Researcher: The target is a ThiamineS protein from Micrococcales: MAELHTRTAPGGTAGVDGRDRAPRTVTVRYFAAAEEVTGRSEEELVVAGGTIRDLRAALLARYGDAMGAVVRTGSFLVDGVVETDDAAPLAGRVDVLPPFAGG

The starting binder is this nanobody: DVQLVESGGGLVQAGGSLGLSCAASGTIYSINMMGWYRQAPGKQREMVATSESDGTTYYADSAKGRFTISRDNAKNTVYLQMNSLKPEDTAVYYCNYMALVGPRRFQDYWGQGTQVTVSS

Folding the sequences together gives this model.
């Protein structure tokens, strides 16, 4: 993790609003357009912050603008359930679905 | 429960063609995405082709121009036509369904696999 959390006071640090600052290992599966962009069906990512917003940022950093288009309009499934709140915590598995009907 | 049954695998000469099919049976709400994946010995499973319910398709680079995915939504069946087969296409082929099983819940299902062997 490269974030500068050392400015947080020891022993008394309040957490951020709904964000988990500890890195989390997430199994990410890619479908359809996301598979095309990444060239893979699945990988493990270490995500700082632990929320959907943080995963979105990590995917953009790793795969660039092509992934940006996919995740901007697409859906994330957290353990199979559609999650629309960017502040929501990640779980052990997240599926990246591009924009498509059925959601 | 949902079961997927692949068929159409077999042994074929290089340059030949083979058609695979996969039918879903059991209780499903709807199927939004169907796909074909393959796994060769000692390799990770990889996408070959995916079809969305609206007809949009995606292909691995290795399949483009040679393979065609199609689907019959009324029968919950997906097909893969494989032409110009090469020994490198030898693998167990799996179908995958991503189904909407609740209001906001998706579940993926995998078939048992069908062997495709392309001899030189």
């Amino acid at each position: 993790m490269a974030e500068l959390h050392t400015r947080t006071a020891p022993g008394g640090t309040a957490g951020v609003d709904g964000r988990d600052r500890a890195p989390r290992t997430v199994t990410v599966r890619y479908f359809a357009a996301a598979e095309e962009v990444t060239g893979r069906s699945e990988e493990e990512l270490v995500v700082a912050g632990g929320t959907i917003r943080d995963l979105r940022a990590a995917l953009l950093a790793r795969y660039g603008d092509a992934m940006g288009a996919v995740v901007r309009t697409g859906s994330f499934l957290v353990d199979g359930v559609v999650e629309t709140d960017d502040a929501a915590p990640l779980a052990g598995r997240v599926d990246v679905l591009p924009p498509f009907a059925g959601g | 429960d949902v079961q997927l049954v692949e068929s159409g695998g077999g042994l074929v000469q290089a340059g030949g063609s083979l058609g695979l099919s996969c039918a879903a049976s059991g209780t499903i709400y709807s199927i939004n995405m169907m796909g074909w994946y393959r796994q060769a010995p000692g390799k990770q499973r990889e996408m070959v082709a995916t079809s969305e319910s609206d007809g949009t398709t995606y292909y691995a680079d290795s399949a483009k121009g040679r393979f065609t995915i199609s689907r019959d939504n009324a029968k919950n069946t997906v097909y893969l036509q494989m032409n110009s087969l090469k020994p490198e296409d030898t693998a167990v082929y799996y179908c995958n369904y991503m189904a909407l099983v609740g209001p906001r819940r998706f579940q993926d299902y995998w078939g048992q696999g069908t062997q495709v062997t392309v001899s030189s």

Numbering is sequential along each chain, not by an antibody scheme. Where do they meet?

Modeller: The binder's CDR1, CDR2 and framework cover target F31, A32 and the helix carrying E35 and E36. CDR3 reaches target R29, the G80 to V82 loop, and hydrophobic L77, L97 and F100. All structures and binding changes here are computed predictions, not measurements.

Researcher: With that design as the parent, what does Y58V/N96F/D108W do?

Modeller: It is expected to hurt badly. In the parent, Y58 lies against target A32, A33 and E36, N96 grazes target F31, and D108 forms a salt bridge with target R29. Losing the ring and the charge may both matter, but the variant cannot be placed reliably.

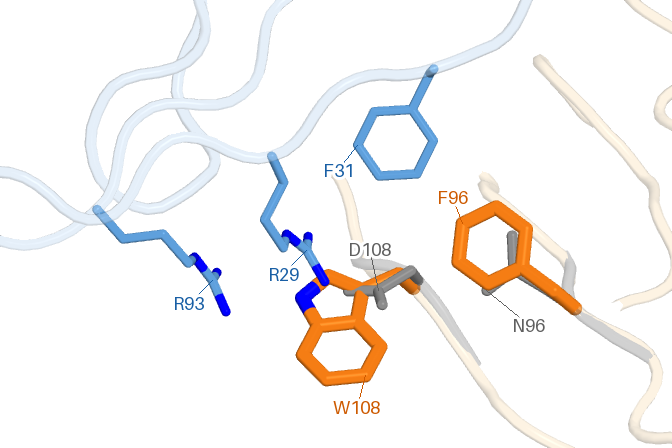
D108W and N96F overlaid on the parent's pose near target R29 and F31, with old side chains gray, new ones orange and target residues blue. The close-ups each come from a single predicted structure, whose polar contacts are dashed; the text follows the consensus of the predictions, so the two can differ.

Researcher: And L100F/F106L/D108E, all in CDR3?

Modeller: The modelled interaction gets weaker. Binder L100 had no stable partner, whereas F106 sat against target L77, V82 and F100. Leucine may fill that patch less well, while glutamate keeps the charge at 108. The new contacts are uncertain.

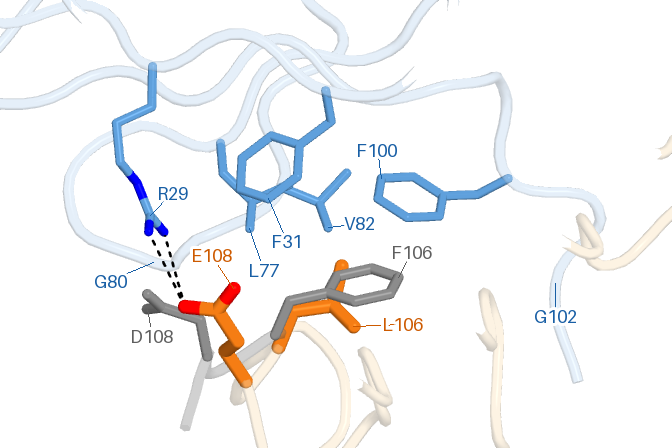
F106L and D108E with target R29, L77, V82 and F100.

Researcher: What about N32Q/Y58I/F106N?

Modeller: That is expected to reduce affinity sharply. Binder N32 only brushed target F100 and A101, so the likelier cause is removing two aromatic contacts and offering polar asparagine to a hydrophobic patch. No dependable structure emerges to check this.

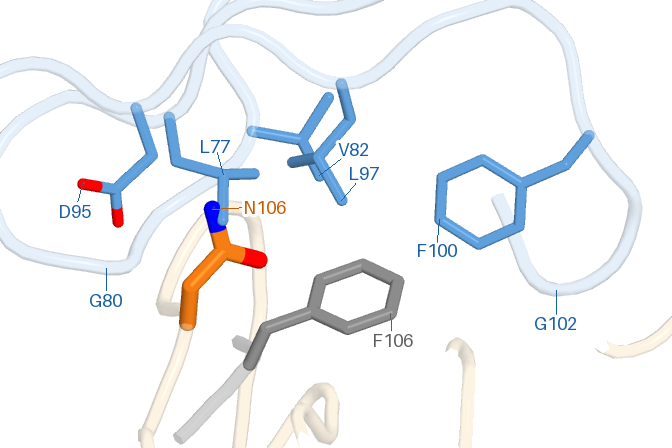
F106N overlaid on the parent's pose near target L77, V82, L97 and F100.

Researcher: M33W alone?

Modeller: It is expected to hurt. This CDR1 methionine rests on target F31. Tryptophan's placement is unclear, but its rigid ring may be too bulky where a flexible chain fitted.

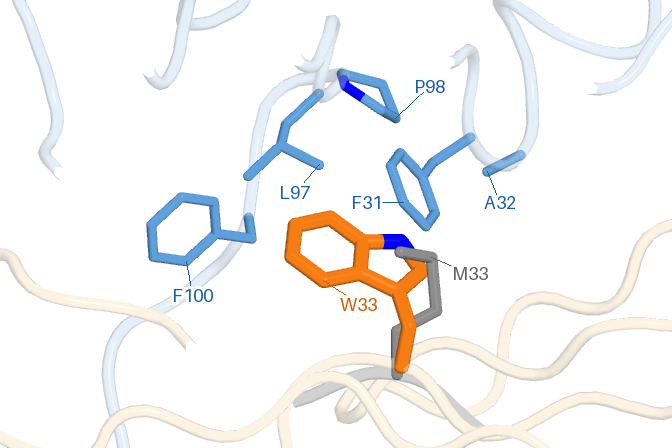
M33W with target F31, A32 and L97.

Researcher: How does Y58V/R104V/R105T fare?

Modeller: The modelled interaction gets much weaker, and the arrangement is unresolved. In CDR3, R104 hydrogen-bonded to the backbone of target V82, and R105 skimmed target G80 and V81. This design again removes Y58 from the target helix, a recurring suspect, though never changed alone.

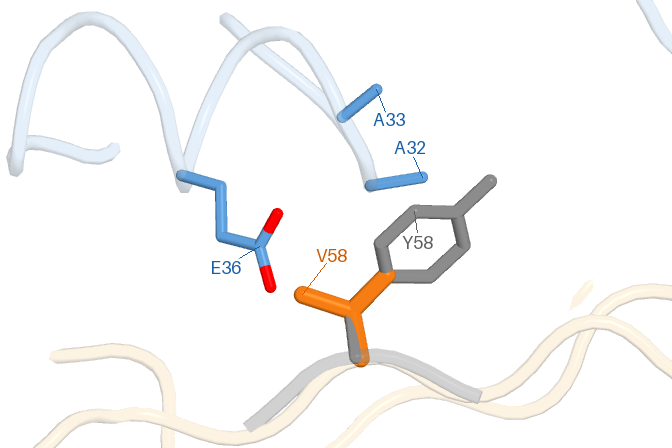
Y58V overlaid on the parent's pose beside target A32, A33 and E36.

Researcher: E52D/N96D/M98T?

Modeller: Affinity is expected to fall steeply. Binder E52 and N96 made marginal contacts, but M98 lay against target F31 and L97. Threonine may be too short and polar to replace it, although the new geometry is uncertain.

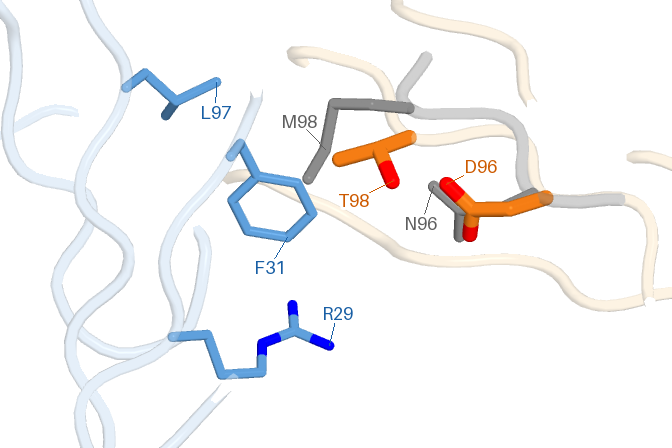
M98T and N96D overlaid on the parent's pose near target R29, F31 and L97.

Researcher: And Y59P/R104E/F106D?

Modeller: These are expected to hurt greatly, with no trustworthy placement. Aspartate would put a charge where binder F106 met hydrophobic residues, and glutamate cannot donate R104's side-chain hydrogen bond to target V82. Binder Y59 hardly reached target E36, but proline could distort CDR2.

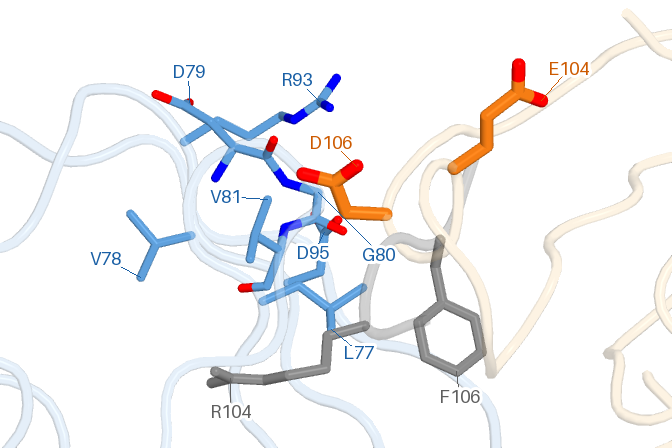
F106D and R104E overlaid on the parent's pose near target L77, D79, G80 and D95.

Researcher: What does N32T do?

Modeller: Predicted affinity stays about the same. Threonine settles against target F100, which asparagine only grazed, but the closer contact brings no clear benefit. The parent stays.

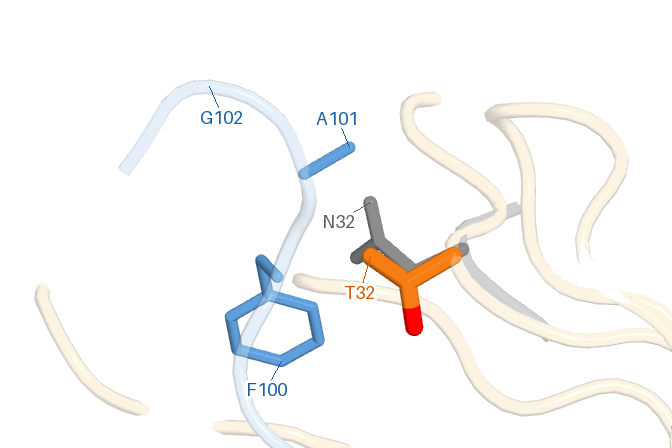
N32T with target F100 and A101.

Researcher: D108N?

Modeller: It is expected to reduce affinity. Asparagine is similar in size but cannot form the salt bridge with target R29. That suggests the charge matters, even though the variant's contacts are unresolved.

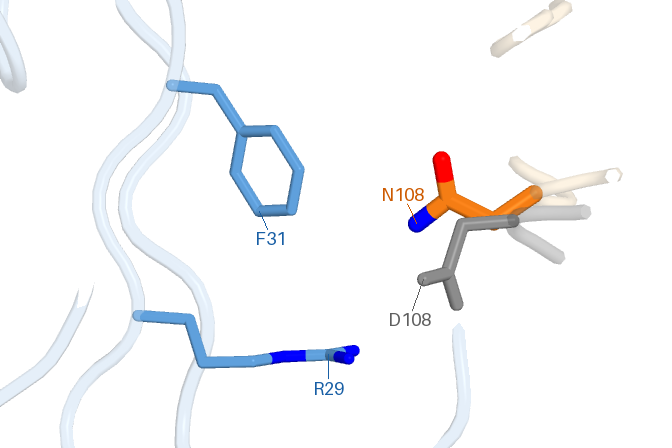
D108N with target R29 and F31.

Researcher: How about T50Y?

Modeller: The modelled interaction weakens. This small CDR2 residue fits against target A32. Tyrosine probably crowds the spot, though where it ends up is unclear.

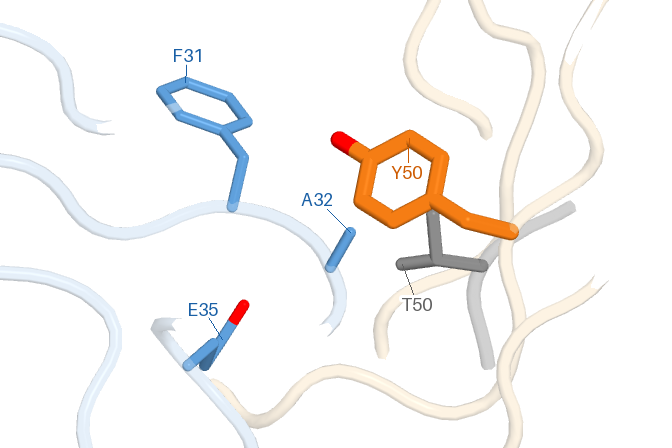
T50Y with target F31, A32 and E35.

Researcher: And N32S/L100Q/D108E?

Modeller: This is expected to help, and the design becomes the parent. Binder S32 now rests against target F100, which Q100 lightly touches. The longer E108 keeps the salt bridge to target R29 and also reaches F31. Elsewhere, binder E52 gains contact with target A32 and a hydrogen bond to the A33 backbone, and M98 meets target L77, while R104 loses packing against target V82. Fuller coverage of the two target phenylalanines may explain the gain, but no single edit can take the credit.

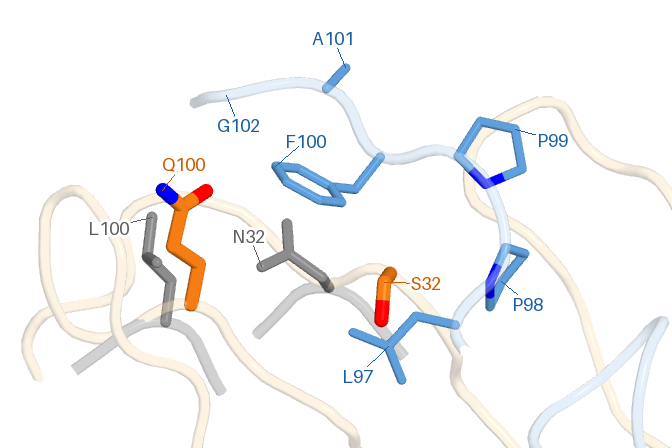
N32S and L100Q with target L97, P98, P99 and F100.

Researcher: What about S32N/T56R/G102A?

Modeller: It is expected to reduce affinity greatly. The reversion removes the serine that met target F100, while binder T56 and G102 had no lasting contacts. Losing glycine might restrict CDR3's shape, but without a reliable structure the size of the loss is unexplained.

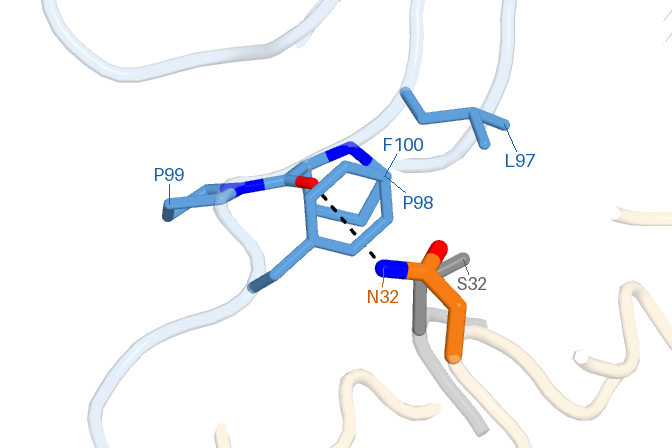
S32N with target P98, P99 and F100.

Researcher: E52M?

Modeller: The modelled interaction gets stronger, so this edit carries forward. Glutamate touched target A32 and P98 and hydrogen-bonded to the A33 backbone. Methionine instead lies against target F100, and the binder shifts. Its M33 gains target L97, T50 meets target A32, and M47 makes a backbone hydrogen bond to target S41. Meanwhile M98 leaves target L77 and E108 leaves target F31. A flexible nonpolar chain plausibly suits the aromatic ring, though the repositioning may also contribute.

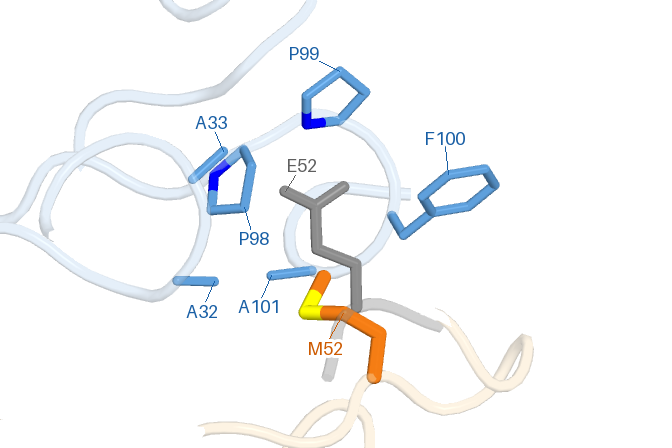
E52M with target A32, A33, P98 and F100.

Researcher: How does T50R/M52I/D54R fare?

Modeller: It is expected to hurt considerably, despite new contacts. Binder R50 trades target A32 for F31 and a salt bridge with E35, and R54 newly reaches target A101. However, I52 loses target F100 and only skims A32 and P98, M33 loses target L97, and framework Y37 loses both its hydrogen bond and its packing with target E35. Arginine may be displacing a better partner for that glutamate.

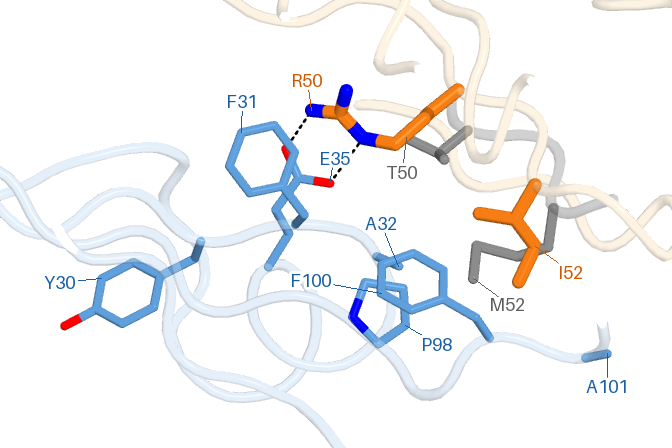
T50R and M52I with target F31, A32, E35 and F100.

Researcher: Y29F/S30N/R104L?

Modeller: These are expected to enhance affinity, giving a new parent. Like arginine, L104 lies against target V82 and shares a backbone hydrogen bond with it, but it also touches target T84. Leucine plausibly suits the methyl groups of both. Binder positions 29 and 30 have no persistent contacts before or after, though an indirect effect through CDR1 remains possible.

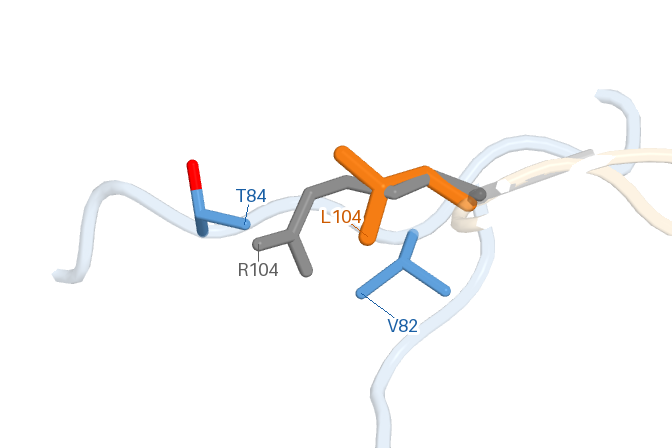
R104L with target V82 and T84.

Researcher: What does N96Q do?

Modeller: The modelled interaction is essentially unchanged, and the edit is not kept. Either amide just grazes target F31. Binder M47 gains a backbone hydrogen bond to target E35 and D54 meets target A101, without evident benefit.

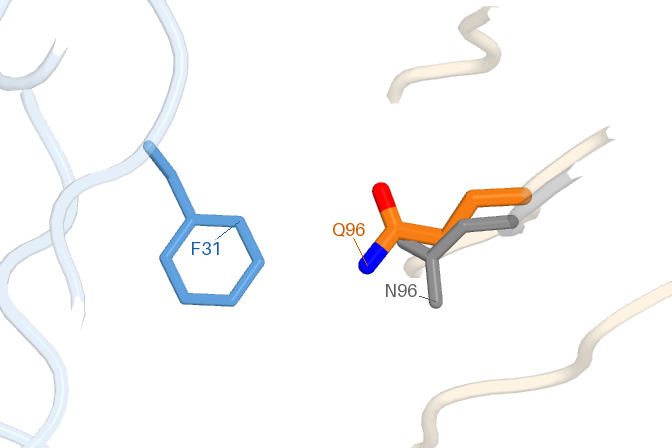
N96Q with target F31.

Researcher: And Y59M/M98L/F106H?

Modeller: The modelled interaction gets far weaker. Binder position 59 still only brushes target E36. L98 exchanges target F31 for L97 and F100, while E108 picks up target F31 and M33 loses target L97. H106 keeps the backbone bond to target G80 and most neighbours, but loses target V82. A smaller, more polar ring and rearranged packing could both be responsible.

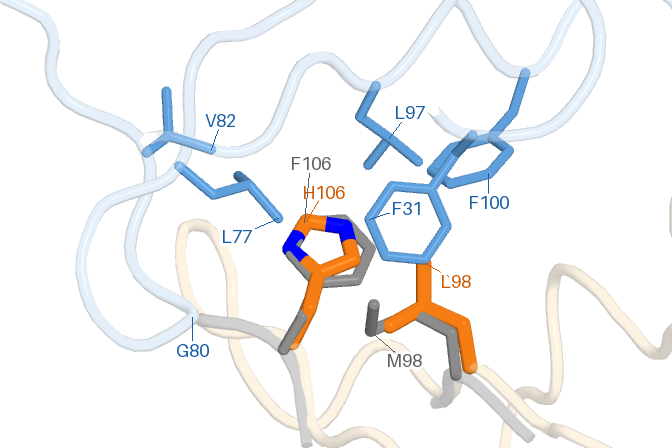
F106H and M98L with target F31, L77, V82, L97 and F100.

Researcher: Which design comes out best overall?

Modeller: The one carrying Y29F/S30N/N32S/E52M/L100Q/R104L/D108E. Its interface is confidently modelled, and it is expected to bind far more strongly than the starting design.

Its sequence is: DVQLVESGGGLVQAGGSLGLSCAASGTIFNISMMGWYRQAPGKQREMVATSMSDGTTYYADSAKGRFTISRDNAKNTVYLQMNSLKPEDTAVYYCNYMAQVGPLRFQEYWGQGTQVTVSS

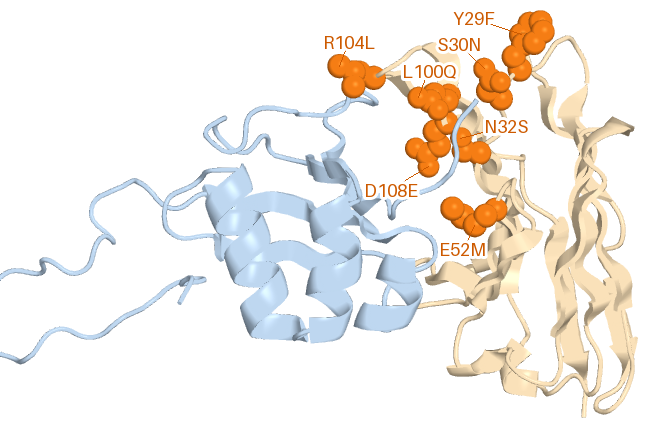
The final complex, with the target pale blue, the binder pale orange and side chains that differ from the start as orange spheres.

Researcher: So what does this target want from a binder?

Modeller: The predictions favor well-fitted nonpolar side chains over its hydrophobic surface. That means binder F106 against target L77, V82, L97 and F100, methionines at 33 and 98 against target F31, and methionine at 52 against target F100. Leucine at 104, beside target V82 and T84, and tyrosine at 58, on the helix, also look favorable, though that evidence comes from combined edits.

Around these, they favor an acid at binder 108 facing target R29, Y37 hydrogen-bonded to target E35, and CDR3 backbone bonds to target G80 and V82. They argue against bulky replacements at binder 33 or 50, neutralizing 108, and combinations that make 58, 98 or 106 smaller or more polar. Extra contacts alone are not expected to guarantee a gain, especially when they displace existing ones.